Interviewer: The target is an Oscillospiraceae guanylate kinase/L-type calcium channel beta subunit domain-containing protein: MTKPLFCILGASASGKSTLVQMLEKEFNMKQIPSYTTRSPRYEGEAGHTFVSEKEFKALNDIVAYNYYLNNHYGVTASQIDDDTYNLYVVDQTGLNELHKKYKGNREIYSIFIDCLPITRHDRLFRRYYKMYKNIDKAFKEARKRFKQDEIEFKNCKSSVDYVINNDENINTAYENFRKYVVGLTIKQEGDNDTETEHN

The starting minibinder has 82 residues: MKRLSIKELKEARKTVKGDDEPAIEVKAFIIQIEHYQRKLNATGGGEKYEEYDKELDDLHKFLLKQAQKVPKQFKNVIKALQ

Structure prediction before any mutation:
């Protein structure tokens, strides 16, 4: 009876954020504003509820938790149960925690945004080069982030319900992404009607 | 130091063997230089040409520096840049 929740996973520079934003815009879907102790990167940054470490510790119904790059991340069971949210951007550690701790009735699907290591490293370098305009610093930061993400997402492809490849055209990846999400949303709505069994 | 054409960059990338971390990094950096060369070409000699031109010089120097850290592995990349 509840709308499904789609957990979206992907390493830095996989195109995950862009694909999620395209889906939000086309279908008016919403992300869970997960709690984090990370400082906003700029004023008004969307996608998280930014809290102090004291405030994070006071949350008592966290069902998906991760500690990553010196910051706490988490969502509560009440956030998962709120079916006005359709999307949850999460890493493998948080998804594993959610599977262990969430005891509600919401259908949850996981999607990994995949791309080749060479593609991710190139995209990471471009991101840091735009930021720093310094080749040595950009390369160092890209290498650091690439290594950390390789560890975090090593087994993600084999553990999720669906994999989207984003090595080439973002629009092609998006068509596959939206077909999967919309297809499951429509199927689940149809399954809530009387279902006939046939042999 | 030789500045590589897009065709030469693609050929140099193909010479990089393996999927170890240095090989991934060198191949990714060659792809980045290709992107900047395409940006330079798209200017048609107009606005931002000198900005992209300077960045391409710096990127070629950095590629050579990284390849020279493991010269046996990246022999053909180094040769192409010289």
């Amino acid at each position: 009876m509840t709308k499904p929740l789609f957990c979206i996973l992907g390493a830095s520079a996989s195109g995950k954020s862009t694909l999620v934003q395209m889906l939000e815009k086309e279908f008016n879907m919403k992300q869970i504003p997960s709690y984090t102790t990370r400082s906003p990167r700029y004023e008004g940054e969307a996608g998280h509820t930014f809290v102090s470490e004291k405030e994070f510790k006071a949350l008592n119904d966290i069902v998906a938790y991760n500690y990553y790059l010196n910051n706490h991340y988490g969502v509560t069971a009440s956030q998962i149960d709120d079916d006005t949210y359709n999307l949850y951007v999460v890493d493998q550690t948080g998804l594993n925690e959610l599977h262990k701790k969430y005891k509600g009735n919401r259908e949850i699907y996981s999607i990994f945004i995949d791309c080749l290591p060479i593609t991710r490293h190139d995209r990471l370098f471009r991101r840091y080069y735009k930021m720093y305009k310094n080749i040595d610093k950009a390369f160092k930061e890209a290498r650091k982030r690439f290594k950390q993400d390789e560890i975090e997402f090593k087994n993600c492809k084999s553990s999720v319900d669906y994999v989207i490849n984003n090595d080439e055209n973002i629009n092609t990846a998006y068509e596959n992404f939206r077909k999967y999400v919309v297809g499951l949303t429509i199927k689940q709505e149809g399954d809530n009607d009387t279902e006939t069994e046939h042999n | 130091m030789k500045r590589l054409s897009i065709k030469e960059l693609k050929e140099a990338r193909k010479t990089v063997k393996g999927d170890d971390e240095p090989a991934i990094e060198v191949k990714a950096f060659i792809i980045q230089i290709e992107h900047y060369q395409r940006k330079l070409n798209a200017t048609g000699g107009g606005e931002k040409y000198e900005e992209y031109d300077k960045e391409l010089d710096d990127l070629h120097k950095f590629l050579l520096k990284q390849a020279q850290k493991v010269p046996k592995q990246f022999k053909n990349v180094i040769k192409a840049l010289q």

What is the site like?

Designer: It is mostly helical, mixing hydrophobic residues such as Phe125, Ile135 and Phe139 with charged ones such as Asp122, Arg126, Arg143 and Lys147. Residues numbered above 100 are the target's; the others we discuss are the binder's. All structures and binding effects here are computed, not measured.

Interviewer: The first round puts lysine in place of Glu21, leucine in place of Phe29 and histidine in place of Gln66. Should I worry?

Designer: Yes, binding is predicted to worsen. Neither this variant nor the start docks reliably, so contacts cannot explain why. The start remains the parent, our best design so far.

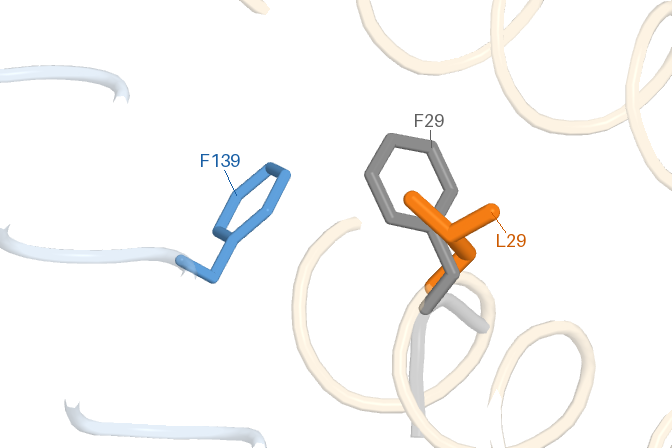
Leucine in place of Phe29 near target Phe139, with the old binder overlaid on the new pose (old side chain gray, new orange, target blue). Here and below, any dashes link polar atoms that lie close in one sampled model; the text counts only contacts that most of the models share.

Interviewer: Aspartate in place of Glu25, arginine in place of Lys27 and phenylalanine in place of Leu59: upgrade or downgrade?

Designer: A predicted downgrade, again without a dependable pose to interpret.

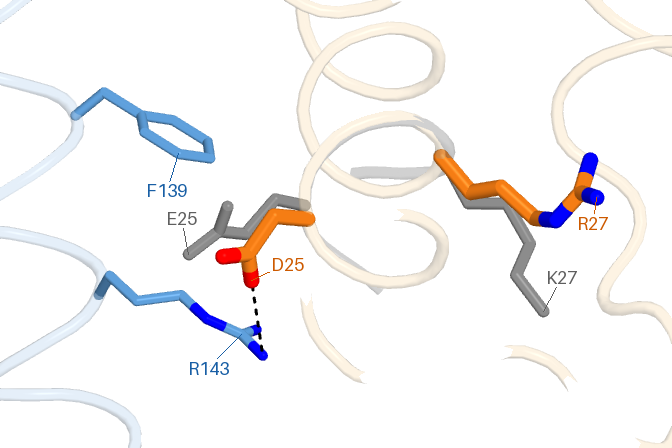
Aspartate and arginine in place of Glu25 and Lys27 near target Phe139 and Arg143, old binder overlaid on the new pose.

Interviewer: Evaluate leucine in place of Phe29, lysine in place of Ile31 and arginine in place of Gln32.

Designer: This variant probably far outperforms the parent, and all three mutations carry forward. A credible pose appears. On binder helix 2, Lys31 hydrogen-bonds to Thr119, while Arg32 forms a salt bridge with Asp122 and lies against Phe125 and the similarly charged Arg126. Leu29 makes no consistent contact. No single mutation can take the credit.

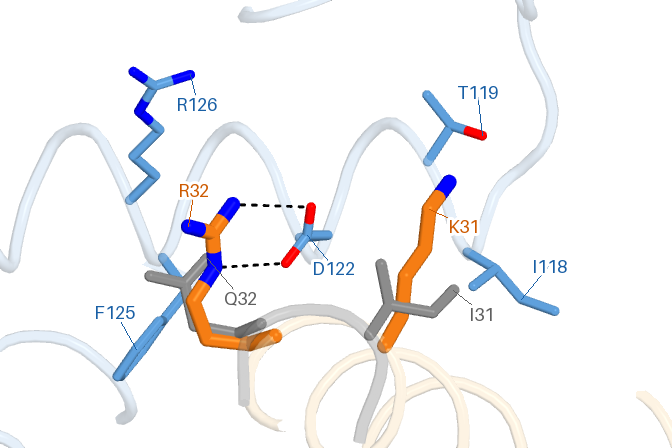
Arginine and lysine in place of Gln32 and Ile31, near target Thr119, Asp122, Phe125 and Arg126.

Interviewer: Do aspartate in place of Glu25, proline in place of Ala28 and phenylalanine in place of Tyr36 raise binding?

Designer: No, predicted binding falls sharply, and the pose becomes uncertain. In the parent, Glu25 pairs with Arg143, Ala28 nestles against His121 and Asp122, and Tyr36 grazes Tyr129. Proline may distort helix 2, though its effect isn't isolated.

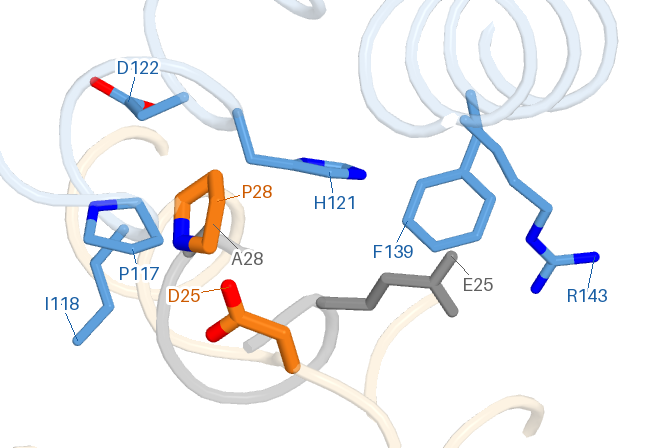
Aspartate and proline in place of Glu25 and Ala28, overlaid on the parent's pose near target His121, Asp122 and Arg143.

Interviewer: What happens with tyrosine in place of Phe62?

Designer: Modelled binding deteriorates severely, leaving no reliable pose. Phe62, on helix 3, sits against Ile135, Asp136 and Phe139. That largely hydrophobic spot may lack room or a hydrogen-bond partner for the added hydroxyl.

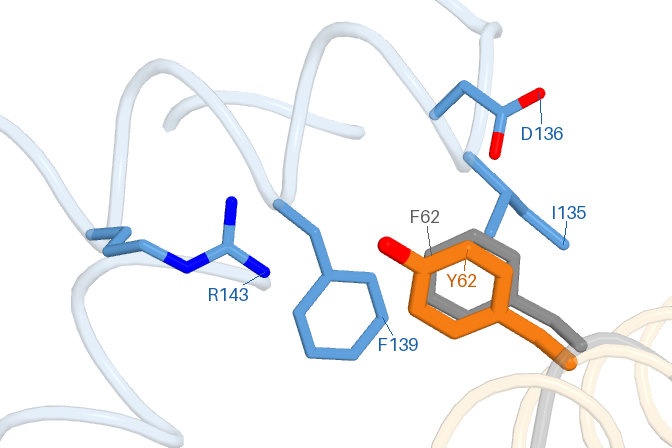
Tyrosine in place of Phe62, near target Ile135, Asp136 and Phe139.

Interviewer: Is it correct that serine in place of Asp58 beats the parent?

Designer: No, predicted binding is on par. Either residue only brushes Ile135, suggesting this helix 3 position contributes little.

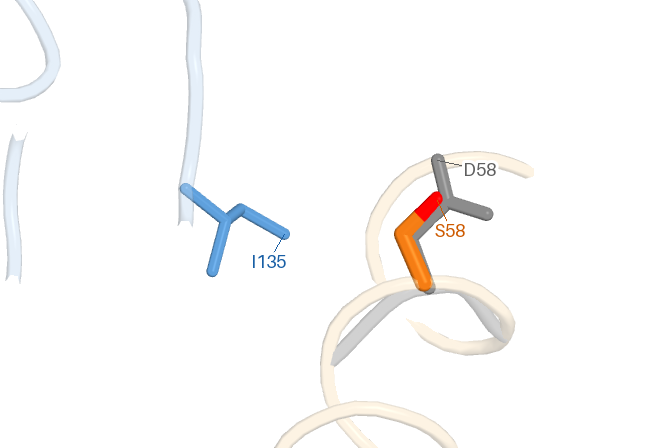
Serine in place of Asp58, near target Ile135.

Interviewer: Might valine in place of Arg32 wreck binding?

Designer: No, it is predicted to enhance it, and this becomes the parent. Valine gives up the salt bridge but fits against Asp122, Phe125 and Arg126. Removing a positive charge beside Arg126 plausibly outweighs that loss. Elsewhere, His35 gains packing with Arg126 and Tyr36 with Tyr129, while Glu21 loses packing with Lys147.

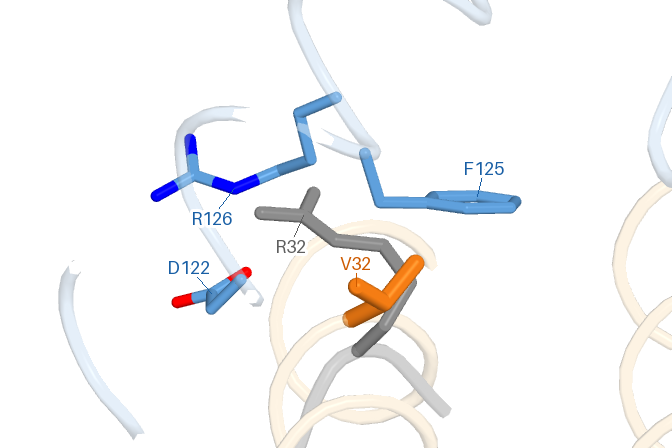
Valine in place of Arg32, near target Asp122, Phe125 and Arg126.

Interviewer: Is isoleucine in place of Glu55 an upgrade or a downgrade?

Designer: Neither; it is a predicted sideways move, so the parent stays. Isoleucine still touches Tyr129 from helix 3, but glutamate's hydrogen bond to it disappears, as does Tyr36's contact. Both seem dispensable.

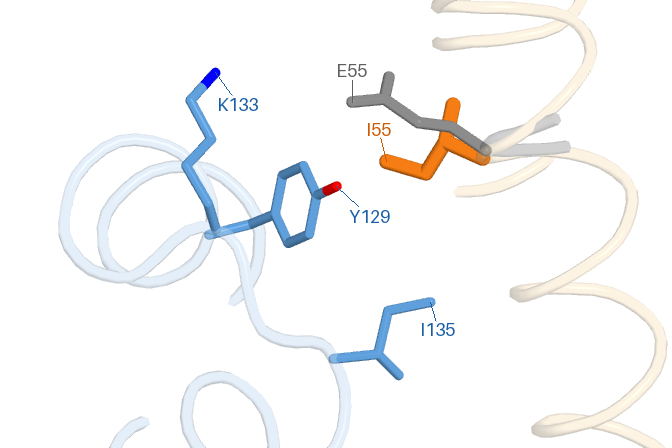
Isoleucine in place of Glu55, near target Tyr129, Lys133 and Ile135.

Interviewer: How does proline in place of Leu29 compare?

Designer: It is expected to underperform badly. Leu29 rests on Phe139 in this parent, while the variant has no settled pose. Proline lacks the backbone hydrogen-bond donor a helix needs, so it probably disrupts helix 2.

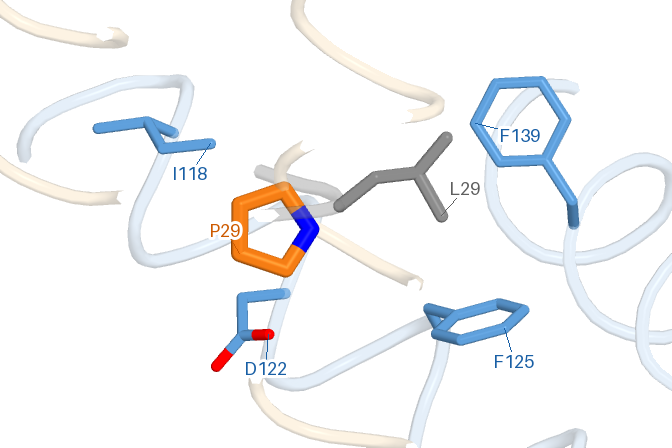
Proline in place of Leu29, near target Phe125 and Phe139.

Interviewer: Say whether alanine in place of Leu59 raises binding.

Designer: It doesn't; predicted binding drops steeply, and docking becomes unreliable. Leucine reaches from helix 3 to Phe125 and Ile135, and alanine probably leaves a hollow there.

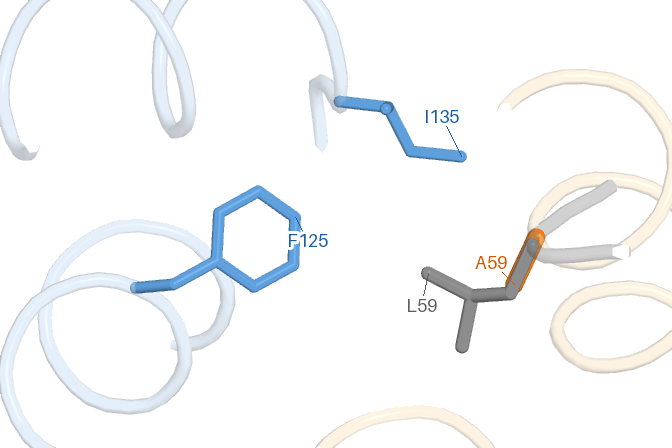
Alanine in place of Leu59, near target Phe125 and Ile135.

Interviewer: What happens with tyrosine in place of Glu21, leucine in place of Tyr36 and histidine in place of Asp58?

Designer: Computed binding deteriorates greatly, with no trustworthy pose. Tyrosine cannot reproduce Glu21's salt bridge to Lys147, but the residues meeting Tyr129 and skimming Ile135 change too, so the cause is unresolved.

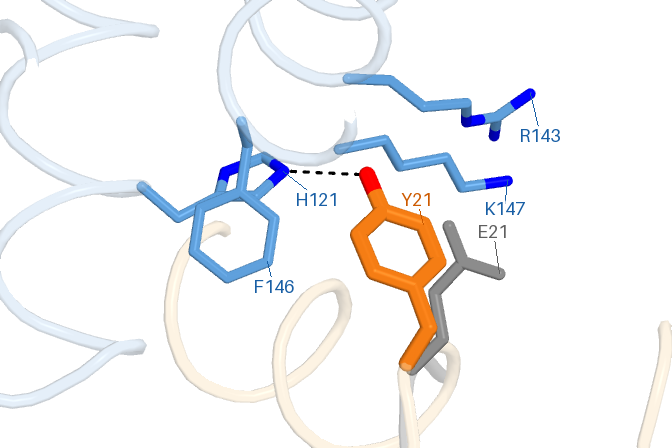
Tyrosine in place of Glu21, near target Arg143 and Lys147.

Interviewer: Do leucine in place of Ile24, glutamate in place of Asp58 and leucine in place of Phe62 outperform the parent?

Designer: No, they are predicted to fall far behind, without a clear pose. Ile24 normally meets Pro117 and Phe146 from helix 2, and Phe62 covers Ile135 and Phe139. Leucine preserves hydrophobicity, so shape may matter at either position.

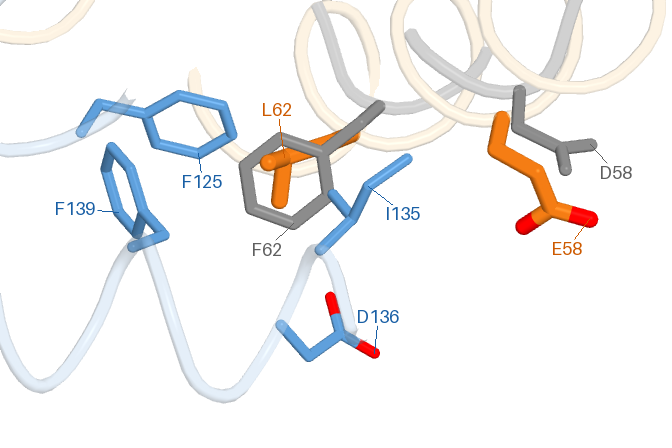
Leucine and glutamate in place of Phe62 and Asp58, near target Ile135 and Phe139.

Interviewer: Should valine in place of Leu59 worry me?

Designer: No, it seems to leave predicted binding alone, and the parent stays. Valine still reaches Phe125 and Ile135, apparently supplying bulk that alanine lacks. Asp58 takes over Glu55's hydrogen bond to Tyr129, Leu29 gains Phe125, and Gln66 loses Phe139.

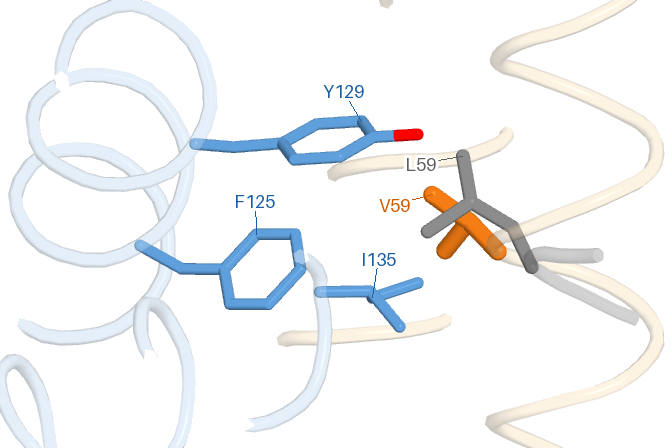
Valine in place of Leu59, near target Phe125, Tyr129 and Ile135.

Interviewer: Is aspartate in place of Glu21 a step up or down?

Designer: Neither, by prediction, so Glu21 stays. The shorter acid keeps the salt bridge from helix 2 to Lys147, suggesting charge matters more than length here.

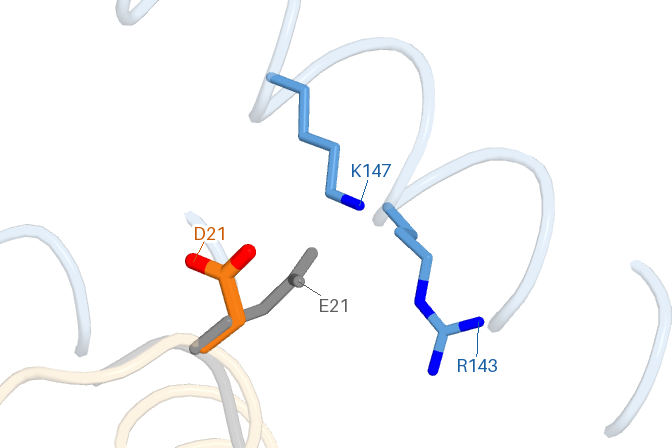
Aspartate in place of Glu21, near target Arg143 and Lys147.

Interviewer: Evaluate arginine in place of His35.

Designer: It probably underperforms the parent. Both residues lean on Arg126 from helix 2, and arginine adds a salt bridge to Asp122. As at position 32, repulsion from Arg126 may cost more than that bridge earns.

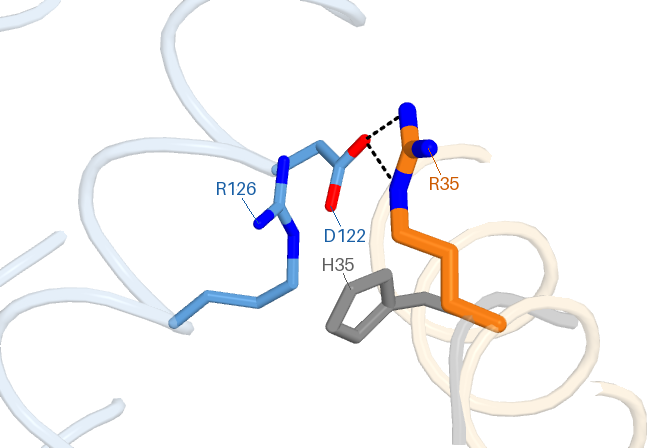
Arginine in place of His35, near target Asp122 and Arg126.

Interviewer: Does phenylalanine in place of Ile24 raise binding?

Designer: No, it greatly lowers predicted binding. The ring keeps Pro117 and Phe146 and adds Ile118 and His121. However, Glu25 shifts its packing from His121 to Arg143, Lys27 loses Ile118, and Ala28 loses Asp122. The extra bulk seems to pry its neighbours away.

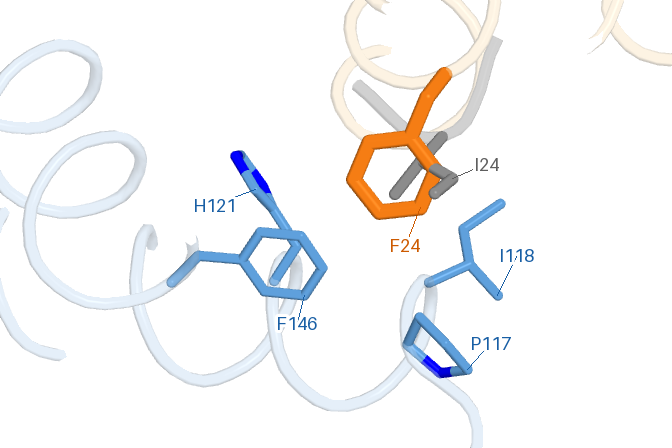
Phenylalanine in place of Ile24, near target Pro117, Ile118, His121 and Phe146.

Interviewer: What happens with arginine in place of Glu25, glutamate in place of His35 and leucine in place of Glu55?

Designer: Modelled binding deteriorates sharply. Arg25 puts a like charge beside Arg143 where Glu25 has a salt bridge, a plausible but unisolated cause. Glu35 still touches Arg126, and Leu55 meets Tyr129 and Ile135 without the hydrogen bond. New bridges from Glu21 to Arg143 and Glu51 to Lys133 apparently cannot compensate.

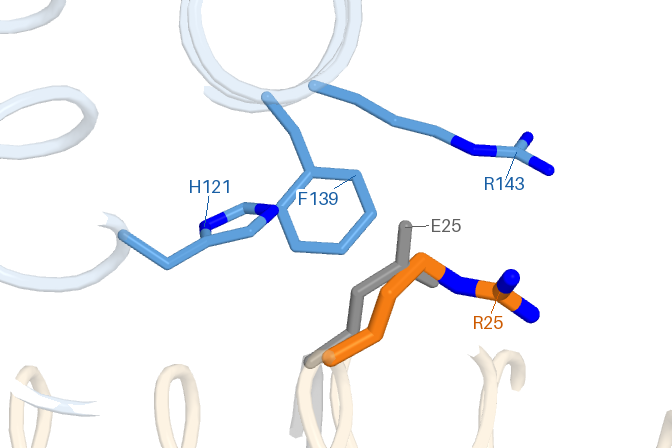
Arginine in place of Glu25, near target His121, Phe139 and Arg143.

Interviewer: Is it correct that phenylalanine in place of Ile24, tyrosine in place of His35 and aspartate in place of Glu55 beat the parent?

Designer: No, the prediction is far worse. Tyr35 retains Arg126, and Asp55 keeps the Tyr129 hydrogen bond while pairing with Lys133. Yet Glu25 again loses His121 and Ala28 loses Asp122, so Phe24, damaging by itself, is the likeliest cause.

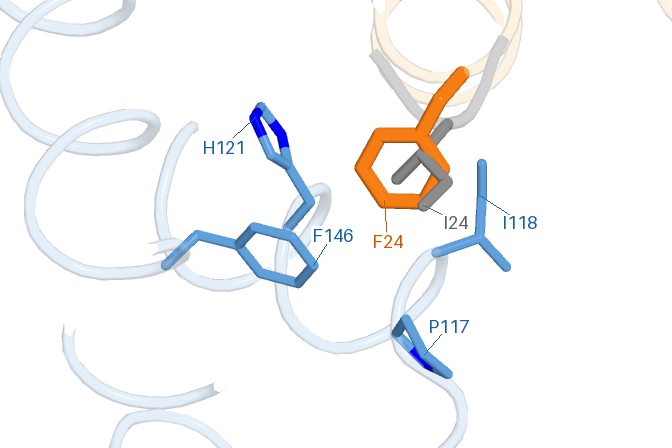
Phenylalanine in place of Ile24, beside target Pro117, Ile118, His121 and Phe146.

Interviewer: Which design ranks best overall?

Designer: The one from round seven, predicted to bind far better than the start. It carries leucine in place of Phe29, lysine in place of Ile31 and valine in place of Gln32: MKRLSIKELKEARKTVKGDDEPAIEVKALIKVIEHYQRKLNATGGGEKYEEYDKELDDLHKFLLKQAQKVPKQFKNVIKALQ

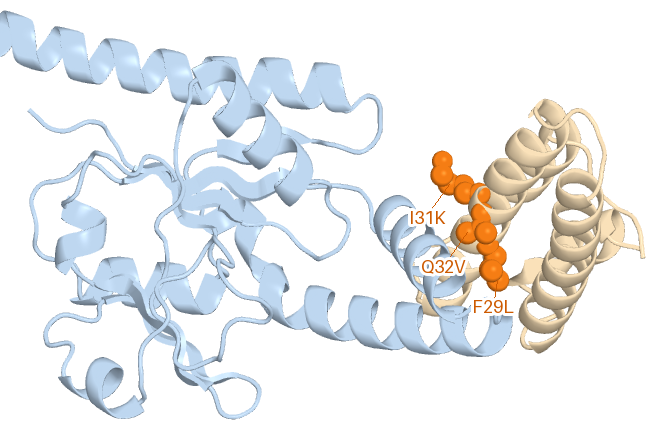
The final complex, target pale blue and binder pale orange, with side chains that differ from the start as orange spheres.

Interviewer: What does this target want from a binder?

Designer: The predictions favor closely fitted hydrophobic residues on two helices. Helix 2 sets Ile24 against Pro117 and Phe146, Ala28 against His121 and Asp122, Leu29 against Phe139, and Val32 against Phe125 and Arg126. Helix 3 supplies leucine or valine at 59 and phenylalanine at 62, covering Phe125, Ile135 and Phe139. Alongside these, an acid at 21 pairs with Lys147, Glu25 pairs with Arg143, and Lys27 and Lys31 lie along Ile118. Positions 55 and 58 tolerate some change.

They disfavor proline within helix 2, arginine beside Arg126 and probably Arg143, phenylalanine at 24, alanine at 59 and tyrosine at 62. Extra contacts appear to help little when they bring like charges together or displace their neighbours.